# Side-chain chemistry at a nanobody interface

The target is a TonB C-terminal domain-containing protein from Myxococcota, possibly a single domain of it.

Target sequence: MPSPKIALALGVLLSALASADASRAAAQEDGGFDRSAASSALSSVDLAKCKNPKAARGEGHVLVRFAPSGSASEAVVDKGPMVGTPVAKCIAGQYKKAKVPAFKGQPVQVGKTFHFD

Starting nanobody, numbered sequentially: EVQLVESGGGLVQPGGSLRLSCAASDYTSSYYLMGWYRQAPGKGREFVAAIFPGGFILYADSVKGRFTISRDNSKNTVYLQMNSLRAEDTAVYYCAAQGVKKPGTDYWGQGTQVTVSS

A model of the two together, with the target as the first chain:
């Protein structure tokens, strides 16, 4: 039978769980920008309308800037075989359709790796 | 038609600085994204930095905090201030004017060489 003093050690474990909650709350105070919503929005972007038999294909990367309103104000394909081509402008245009909840502070830049067939 | 002329490239030691200029002719800044791209030997073209018509600025992650892009509309000139240069910044740097309202109307300079070497 464990002693009552061993039961007091469970109180210490509950304090550790409170610390984890504080860490999560601190991350949510980062200007209100929702990084999870941004990841979901960028993953949902459909590039099908940019398909062109003559366009470069493969893995690329896009930089997206979210304005405090939550709109993707600017985007550019910064790496991959599409860089500086007309199809890169089409791809960036699709990423500019992404939206996140409005936040406070300065615009936030996010990157996303994509595959373009 | 827009003509772009880059200048300010050269040889510099690691940790040094260079300022690139891109003089543009016959251009209205409200129609174009003005940007810098670079290409090292044997590598693909890479985006560096851009100013959009509304004044928004994007940097590639590899140059953020070290490079600053700016614009002087009275001179139709875009600048790239490059600080804390590293060997991996060695490339030909190209200025581009990319139409945001007129698809297919992109203009490119001839490039200026930047070499970072001990």
């Amino acid at each position: 039978m464990p002693s009552p003093k061993i039961a007091l050690a469970l109180g210490v474990l509950l304090s550790a769980l409170a610390s984890a909650d504080a860490s999560r709350a601190a991350a949510q105070e980062d200007g209100g920008f929702d990084r999870s919503a941004a990841s979901s929005a960028l993953s949902s972007v459909d590039l099908a309308k940019c398909k062109n038999p003559k366009a470069a294909r493969g893995e690329g990367h896009v930089l997206v800037r979210f304005a405090p309103s939550g709109s993707a104000s600017e985007a550019v394909v910064d790496k991959g075989p599409m860089v500086g081509t007309p199809v890169a402008k089409c791809i960036a245009g699709q990423y500019k359709k992404a939206k996140v909840p409005a936040f406070k502070g300065q615009p936030v830049q996010v990157g996303k790796t994509f595959h373009f067939d | 038609e827009v003509q772009l002329v880059e200048s300010g490239g050269g040889l510099v030691q690691p940790g040094g600085s260079l300022r690139l200029s891109c003089a543009a002719s016959d251009y209205t800044s409200s129609y174009y994204l003005m940007g810098w791209y670079r290409q090292a030997p044997g590598k693909g073209r890479e985006f560096v930095a851009a100013i959009f018509p509304g004044g928004f600025i994007l940097y590639a992650d590899s140059v953020k905090g070290r490079f600053t892009i700016s614009r002087d509309n009275s001179k139709n000139t875009v600048y790239l201030q490059m600080n804390s240069l590293r060997a991996e910044d060695t490339a030909v740097y190209y200025c581009a004017a990319q139409g945001v309202k007129k698809p297919g109307t992109d203009y490119w300079g001839q490039g200026t060489q930047v070499t970072v070497s001990s």

All structures and binding outcomes here are computed rather than measured.

## 1. F52Y

Binder F52, in CDR2, rests against target E74. Carrying F52Y, the binder is predicted to interact far more weakly than the parent sequence, here the starting nanobody. No reliable bound structure emerges. The added hydroxyl may be hard to accommodate.

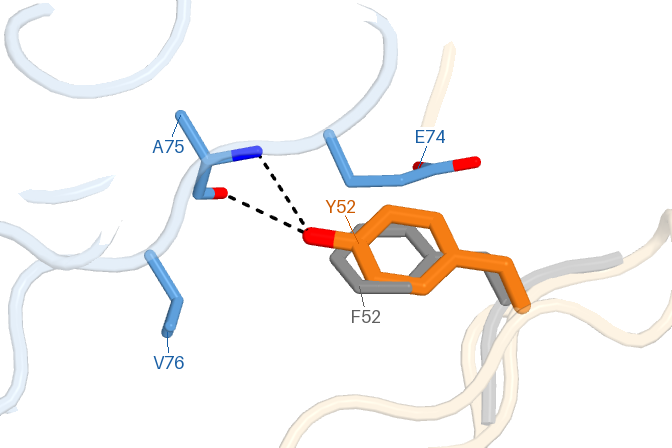
F52Y near target E74, A75 and V76, with the old side chain gray, the new one orange and target residues blue. Dashes in these pictures mark polar contacts in a single prediction; a bond that most other predictions lack is treated as absent in the text.

## 2. F52L and Y59I

Binder F52 touches target E74, while the backbone of Y59 hydrogen-bonds to target Q109. With both replacements, this is likely a much poorer binder than the parent sequence. Both contacts persist, and binder Q98 reaches target K89, but binder F56 leaves E74. The loop may sit less well, though neither replacement can be singled out.

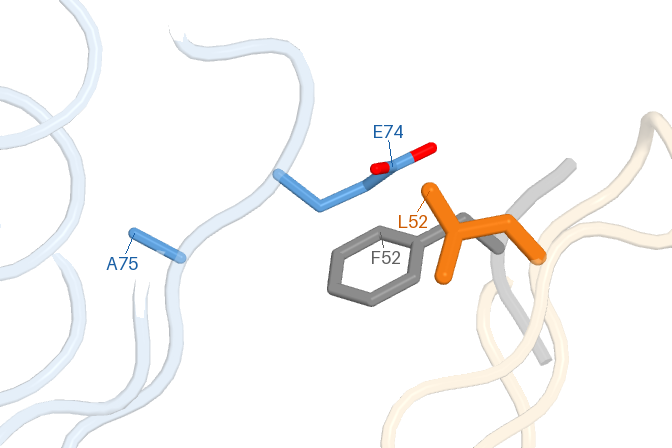
F52L beside target E74 and A75.

## 3. F56D and Y59A

Binder F56 lies against target E74, and Y59 makes its backbone bond to target Q109. As a variant of the parent sequence, this candidate is a stronger predicted binder, and both replacements carry forward. D56 forms a salt bridge with target R65, despite sitting near the like-charged E74. A59 keeps the backbone bond, which needs no aromatic ring. The charge pairing is a plausible benefit, but its contribution is not isolated.

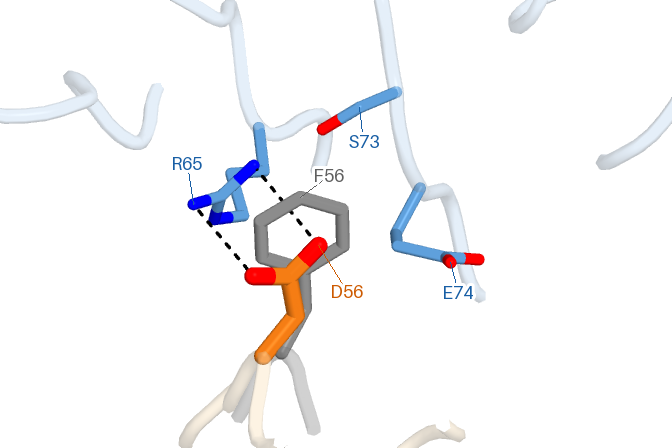
F56D with target R65, S73 and E74.

## 4. Y32V and L58R

Binder Y32, in CDR1, hydrogen-bonds to target E74 and K96. Binder L58 contacts target E74, A75, V76 and Q109. Carrying both replacements, the binder forms a far weaker predicted interaction than the parent sequence, with no dependable placement. Valine cannot make tyrosine's side-chain hydrogen bonds, and arginine brings charge to a partly nonpolar patch. Either could be responsible.

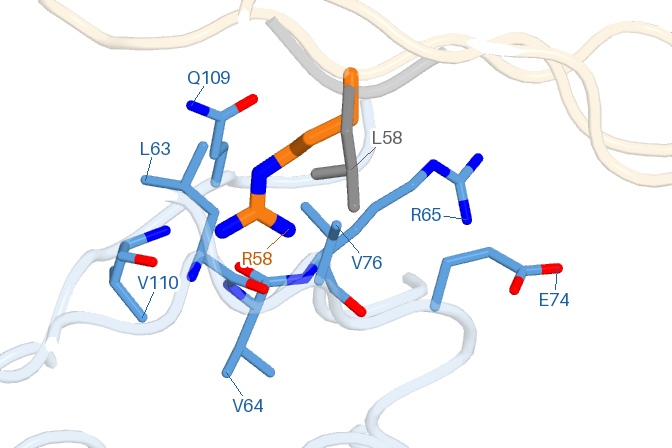
L58R overlaid on the parent pose, near target L63, R65, E74 and V76.

## 5. I57P

Binder I57 only grazes target R65. I57P likely makes a much poorer binder than the parent sequence, and its bound position is uncertain. So light a contact hardly explains the loss. Proline restricts the backbone and removes an amide hydrogen, which may disturb neighboring binder residues D56 and L58.

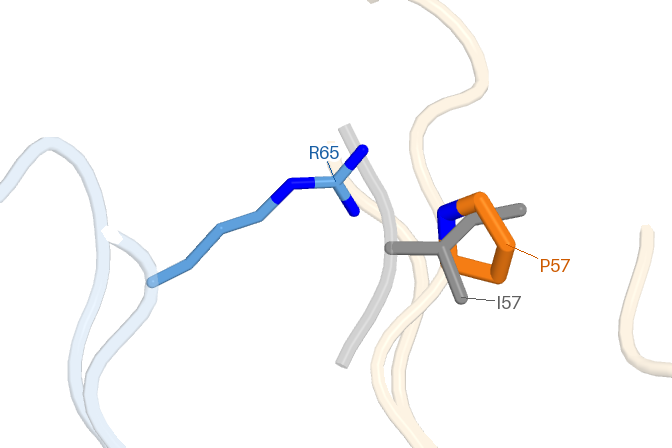
I57P beside target R65.

## 6. L58A

Binder L58 covers target E74, A75, V76 and Q109. As a variant of the parent sequence, L58A is predicted to be a far weaker binder. No convincing complex emerges. A lone methyl group probably leaves this patch unfilled.

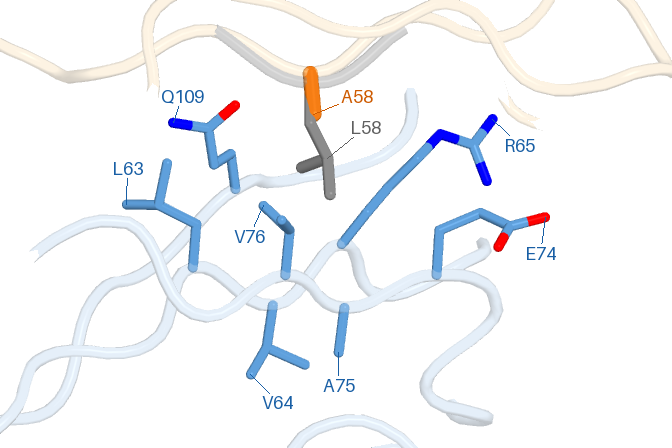
L58A overlaid on the parent pose, near target E74, A75, V76 and Q109.

## 7. I57D and L58Y

Binder I57 brushes target R65, and L58 lies across the target strand from E74 to V76. Carrying both replacements, the binder is expected to interact far more weakly than the parent sequence. Its placement is unresolved. Tyrosine may be too bulky, or aspartate may unsettle the loop by adding a negative charge beside binder D56.

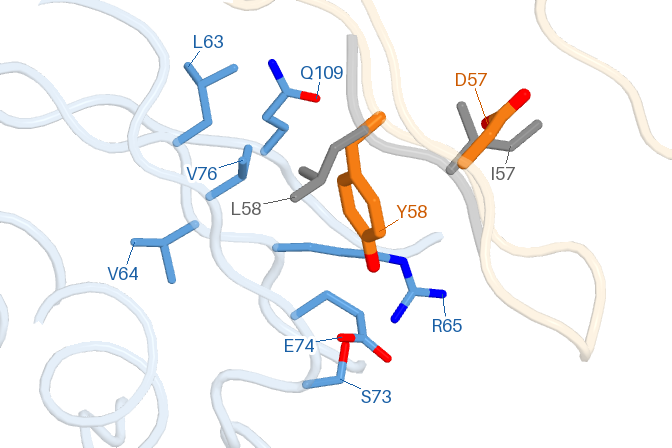
L58Y and I57D overlaid on the parent pose, near target R65, E74 and V76.

## 8. L58K and A59G

Binder L58 sits against target V76 and its neighbors, while A59 bonds through its backbone to target Q109. The pair of replacements likely gives a much poorer binder than the parent sequence, without a trustworthy structure. Burying lysine's charge could be costly, and glycine could loosen the backbone.

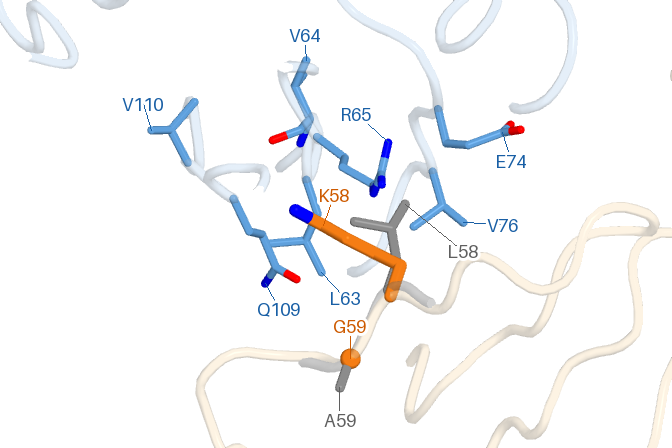
L58K and A59G overlaid on the parent pose, near target L63, R65, V76 and Q109.

## 9. L58M

Binder L58 meets target E74, A75, V76 and Q109. As a variant of the parent sequence, L58M is a stronger predicted binder and becomes the new parent. Methionine keeps those contacts and extends to target L63, V64 and R65. Long, unbranched and uncharged, it apparently spans both target strands better than leucine does.

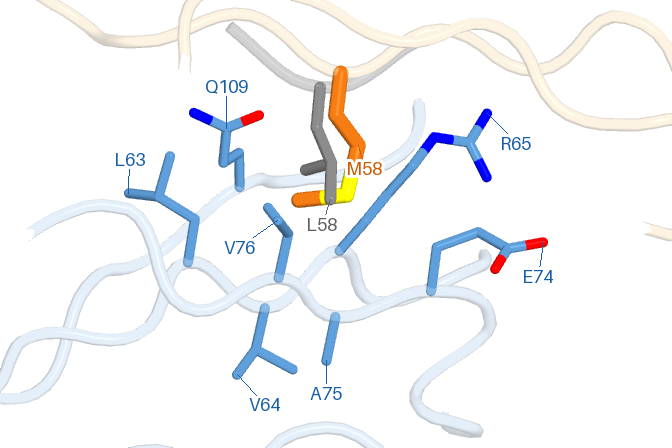
L58M among target L63, V64, R65, E74, A75, V76 and Q109.

## 10. F52L and A59G

Binder F52 contacts target E74, and the A59 backbone bonds to target Q109. Carrying both replacements, the binder forms a weaker predicted interaction than the parent sequence. Those contacts survive, but binder M58 loses touch with target V64 and Q109. A smaller side chain at 52 or a looser backbone at 59 may let it shift.

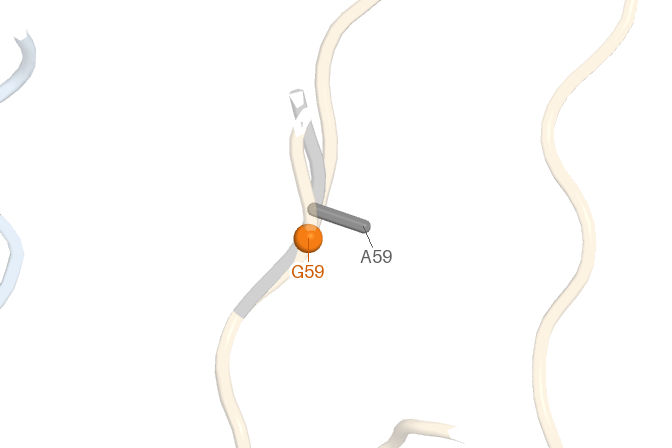
A59G, with no target residue close enough to draw.

## 11. F52L

Here binder F52, which rests on target E74, is replaced alone. F52L is likely a poorer binder than the parent sequence. Leucine still reaches E74, but binder M58 loses target A75 and binder Q98 loses target K89. Binder D56 also moves away from E74. The flat ring seems to support the surrounding interface better, and its removal could account for the previous candidate's loss.

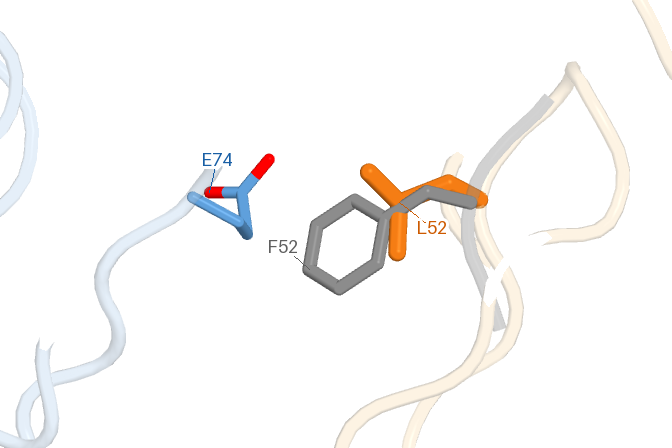
F52L against target E74.

## 12. I57L and G104N

Binder I57 skims target R65, and G104, in CDR3, skims target K89. As a variant of the parent sequence, this candidate is predicted to bind more strongly, and both replacements carry forward. L57 remains marginal and N104 has no persistent target contact. Binder M58 even loses target A75, as binder Q98 loses target K89. The contacts do not explain the gain.

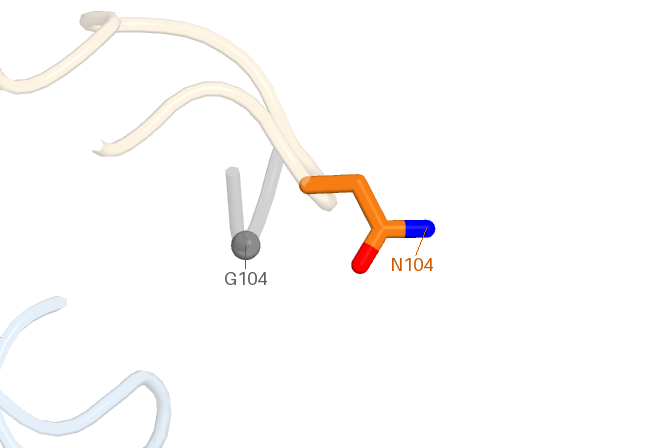
G104N with the previous binder overlaid on the new pose and no target residue close enough to draw.

## 13. F52N and M58Y

Binder F52 touches target E74, while M58 spans target L63, V64, R65, E74, V76 and Q109. Carrying both replacements, the binder is predicted to interact far more weakly than the parent sequence. No clear binding arrangement emerges. Asparagine gives up nonpolar surface, and tyrosine's rigid ring may not fit where methionine bends.

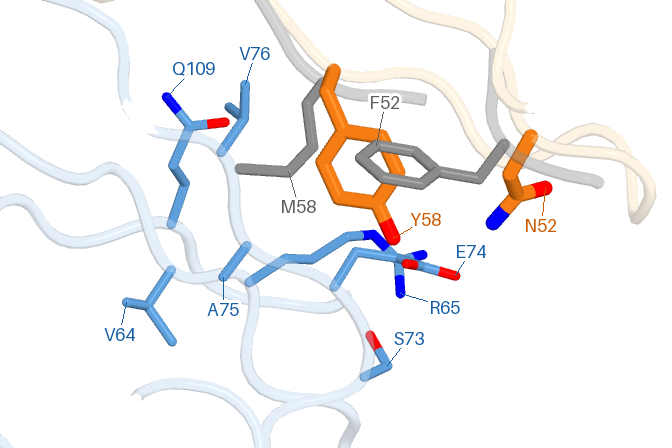
M58Y and F52N overlaid on the parent pose, near target R65, E74 and V76.

## 14. M58L

Binder M58 bridges the target strands bearing L63 and V76. Returning to leucine likely gives a poorer binder than the parent sequence. L58 contacts target R65, E74, A75, V76 and Q109 but misses L63 and V64. This agrees with candidate 9 and suggests that methionine's reach matters.

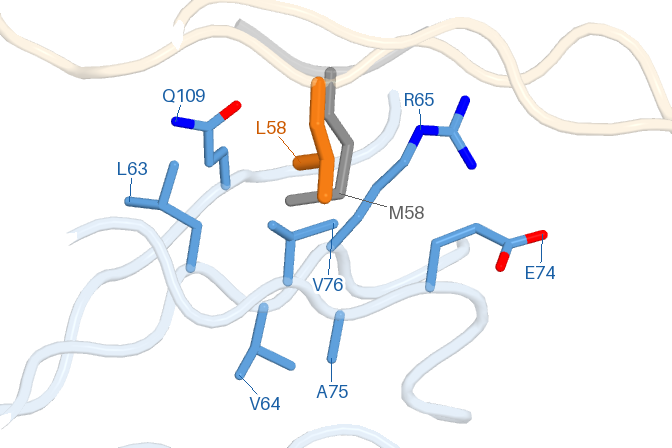
M58L among target L63, V64, R65, E74 and V76.

## 15. F52Y and A59I

Binder F52 lies on target E74, and A59 holds target Q109 through its backbone. As a variant of the parent sequence, this candidate is a far weaker predicted binder. Y52 gains a hydrogen bond to E74 and I59 keeps the backbone bond. However, binder D56 no longer nestles against target R65, and binder M58 loses target V64. A new hydrogen bond may not repay disturbed packing. Candidate 1 casts suspicion on tyrosine, though isoleucine may contribute.

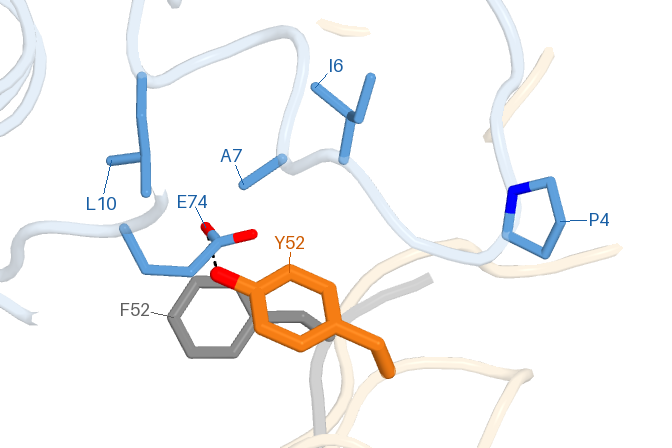
F52Y with the previous binder overlaid on the new pose, near target P4, I6, A7, L10 and E74.

## 16. F52R and M58L

Binder F52 contacts target E74, and M58 covers the neighboring target strands. Carrying both replacements, the binder forms a far weaker predicted interaction than the parent sequence. R52 makes a salt bridge with E74 and a hydrogen bond to the target S73 backbone, but approaches the positive target K96. Binder L33 gains contact with E74, and binder L57 a backbone bond to target R65. Meanwhile, binder D56 loses its packing against R65, and L58 misses target V64. Since M58L alone costs less, arginine probably adds to the loss, perhaps through repulsion and rearrangement.

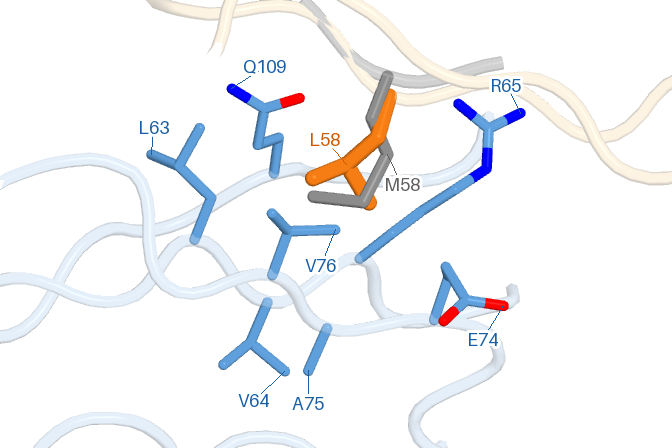
M58L near target L63, R65, E74, V76 and Q109.

## 17. L57P and M58L

Binder L57 lightly contacts target R65, beside the broad patch under M58. With both replacements, this is likely a much poorer binder than the parent sequence. The P57 backbone hydrogen-bonds to R65, yet L58 reaches only target V76 and Q109. The loss exceeds that of M58L alone, suggesting that proline pulls its neighbor out of position.

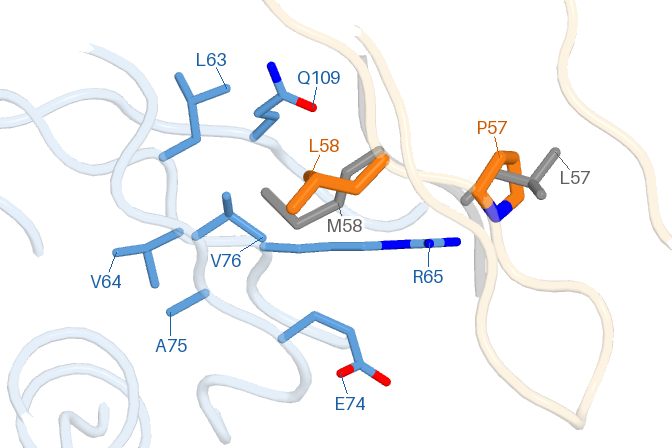
M58L and L57P near target R65, V76 and Q109.

## 18. M58V and D106V

Binder M58 spans the target strands, and D106, in CDR3, forms a salt bridge with K89 on a target helix. As a variant of the parent sequence, this candidate is predicted to bind far more weakly. It cannot be placed reliably. Valine is short at 58 and cannot pair charges at 106, so either replacement could explain the result.

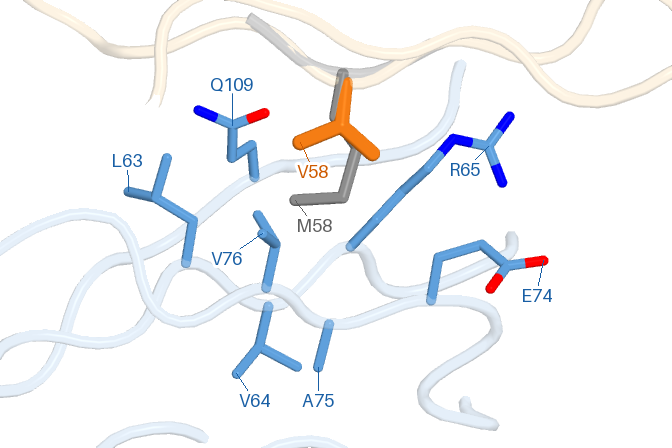
M58V overlaid on the parent pose, near target L63, R65, E74 and V76.

## What the target asks of a binder

Candidate 12 is the best design, carrying F56D, I57L, L58M, Y59A and G104N. Its interface is modelled with confidence, and its predicted binding is far stronger than that of the starting nanobody.

Final sequence: EVQLVESGGGLVQPGGSLRLSCAASDYTSSYYLMGWYRQAPGKGREFVAAIFPGGDLMAADSVKGRFTISRDNSKNTVYLQMNSLRAEDTAVYYCAAQGVKKPNTDYWGQGTQVTVSS

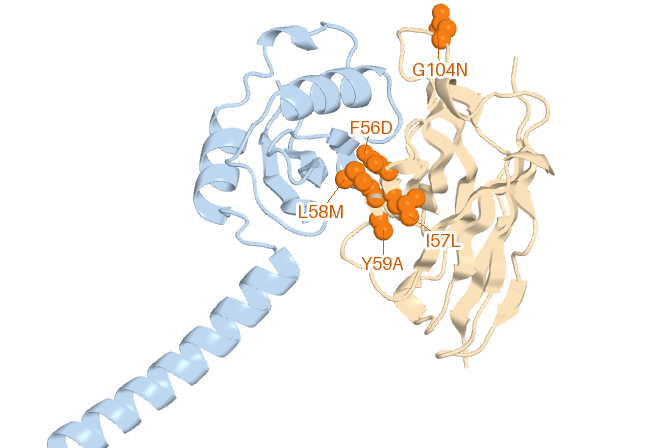
The final complex, with the target pale blue, the binder pale orange and the replaced side chains as orange spheres.

In CDR2, the predictions favor phenylalanine at binder position 52 against target E74, and a long, flexible, nonpolar methionine at 58 across target L63, R65 and V76. Aspartate at 56 pairs with target R65, and alanine suffices at 59, where the backbone bonds to target Q109. These two were favored together, as were binder L57 and N104.

The binder framework supplies much of the remaining interface, although it was never varied. F47 contacts target L63, V76 and D78, and shares a backbone hydrogen bond with D78. Y37 and R45 meet target V83, W108 meets target G84, and D61 hydrogen-bonds to target Q109. In CDR3, the G99 backbone and the acidic D106 hold target K89.

The predictions argue against proline at binder position 57, leucine or tyrosine at 52, and shortening the side chain at 58. Charged or aromatic residues at 58, and asparagine or arginine at 52, also fare poorly, though only tested alongside other replacements. Above all, they favor preserving the close fit of CDR2 over adding a polar bond that disturbs it.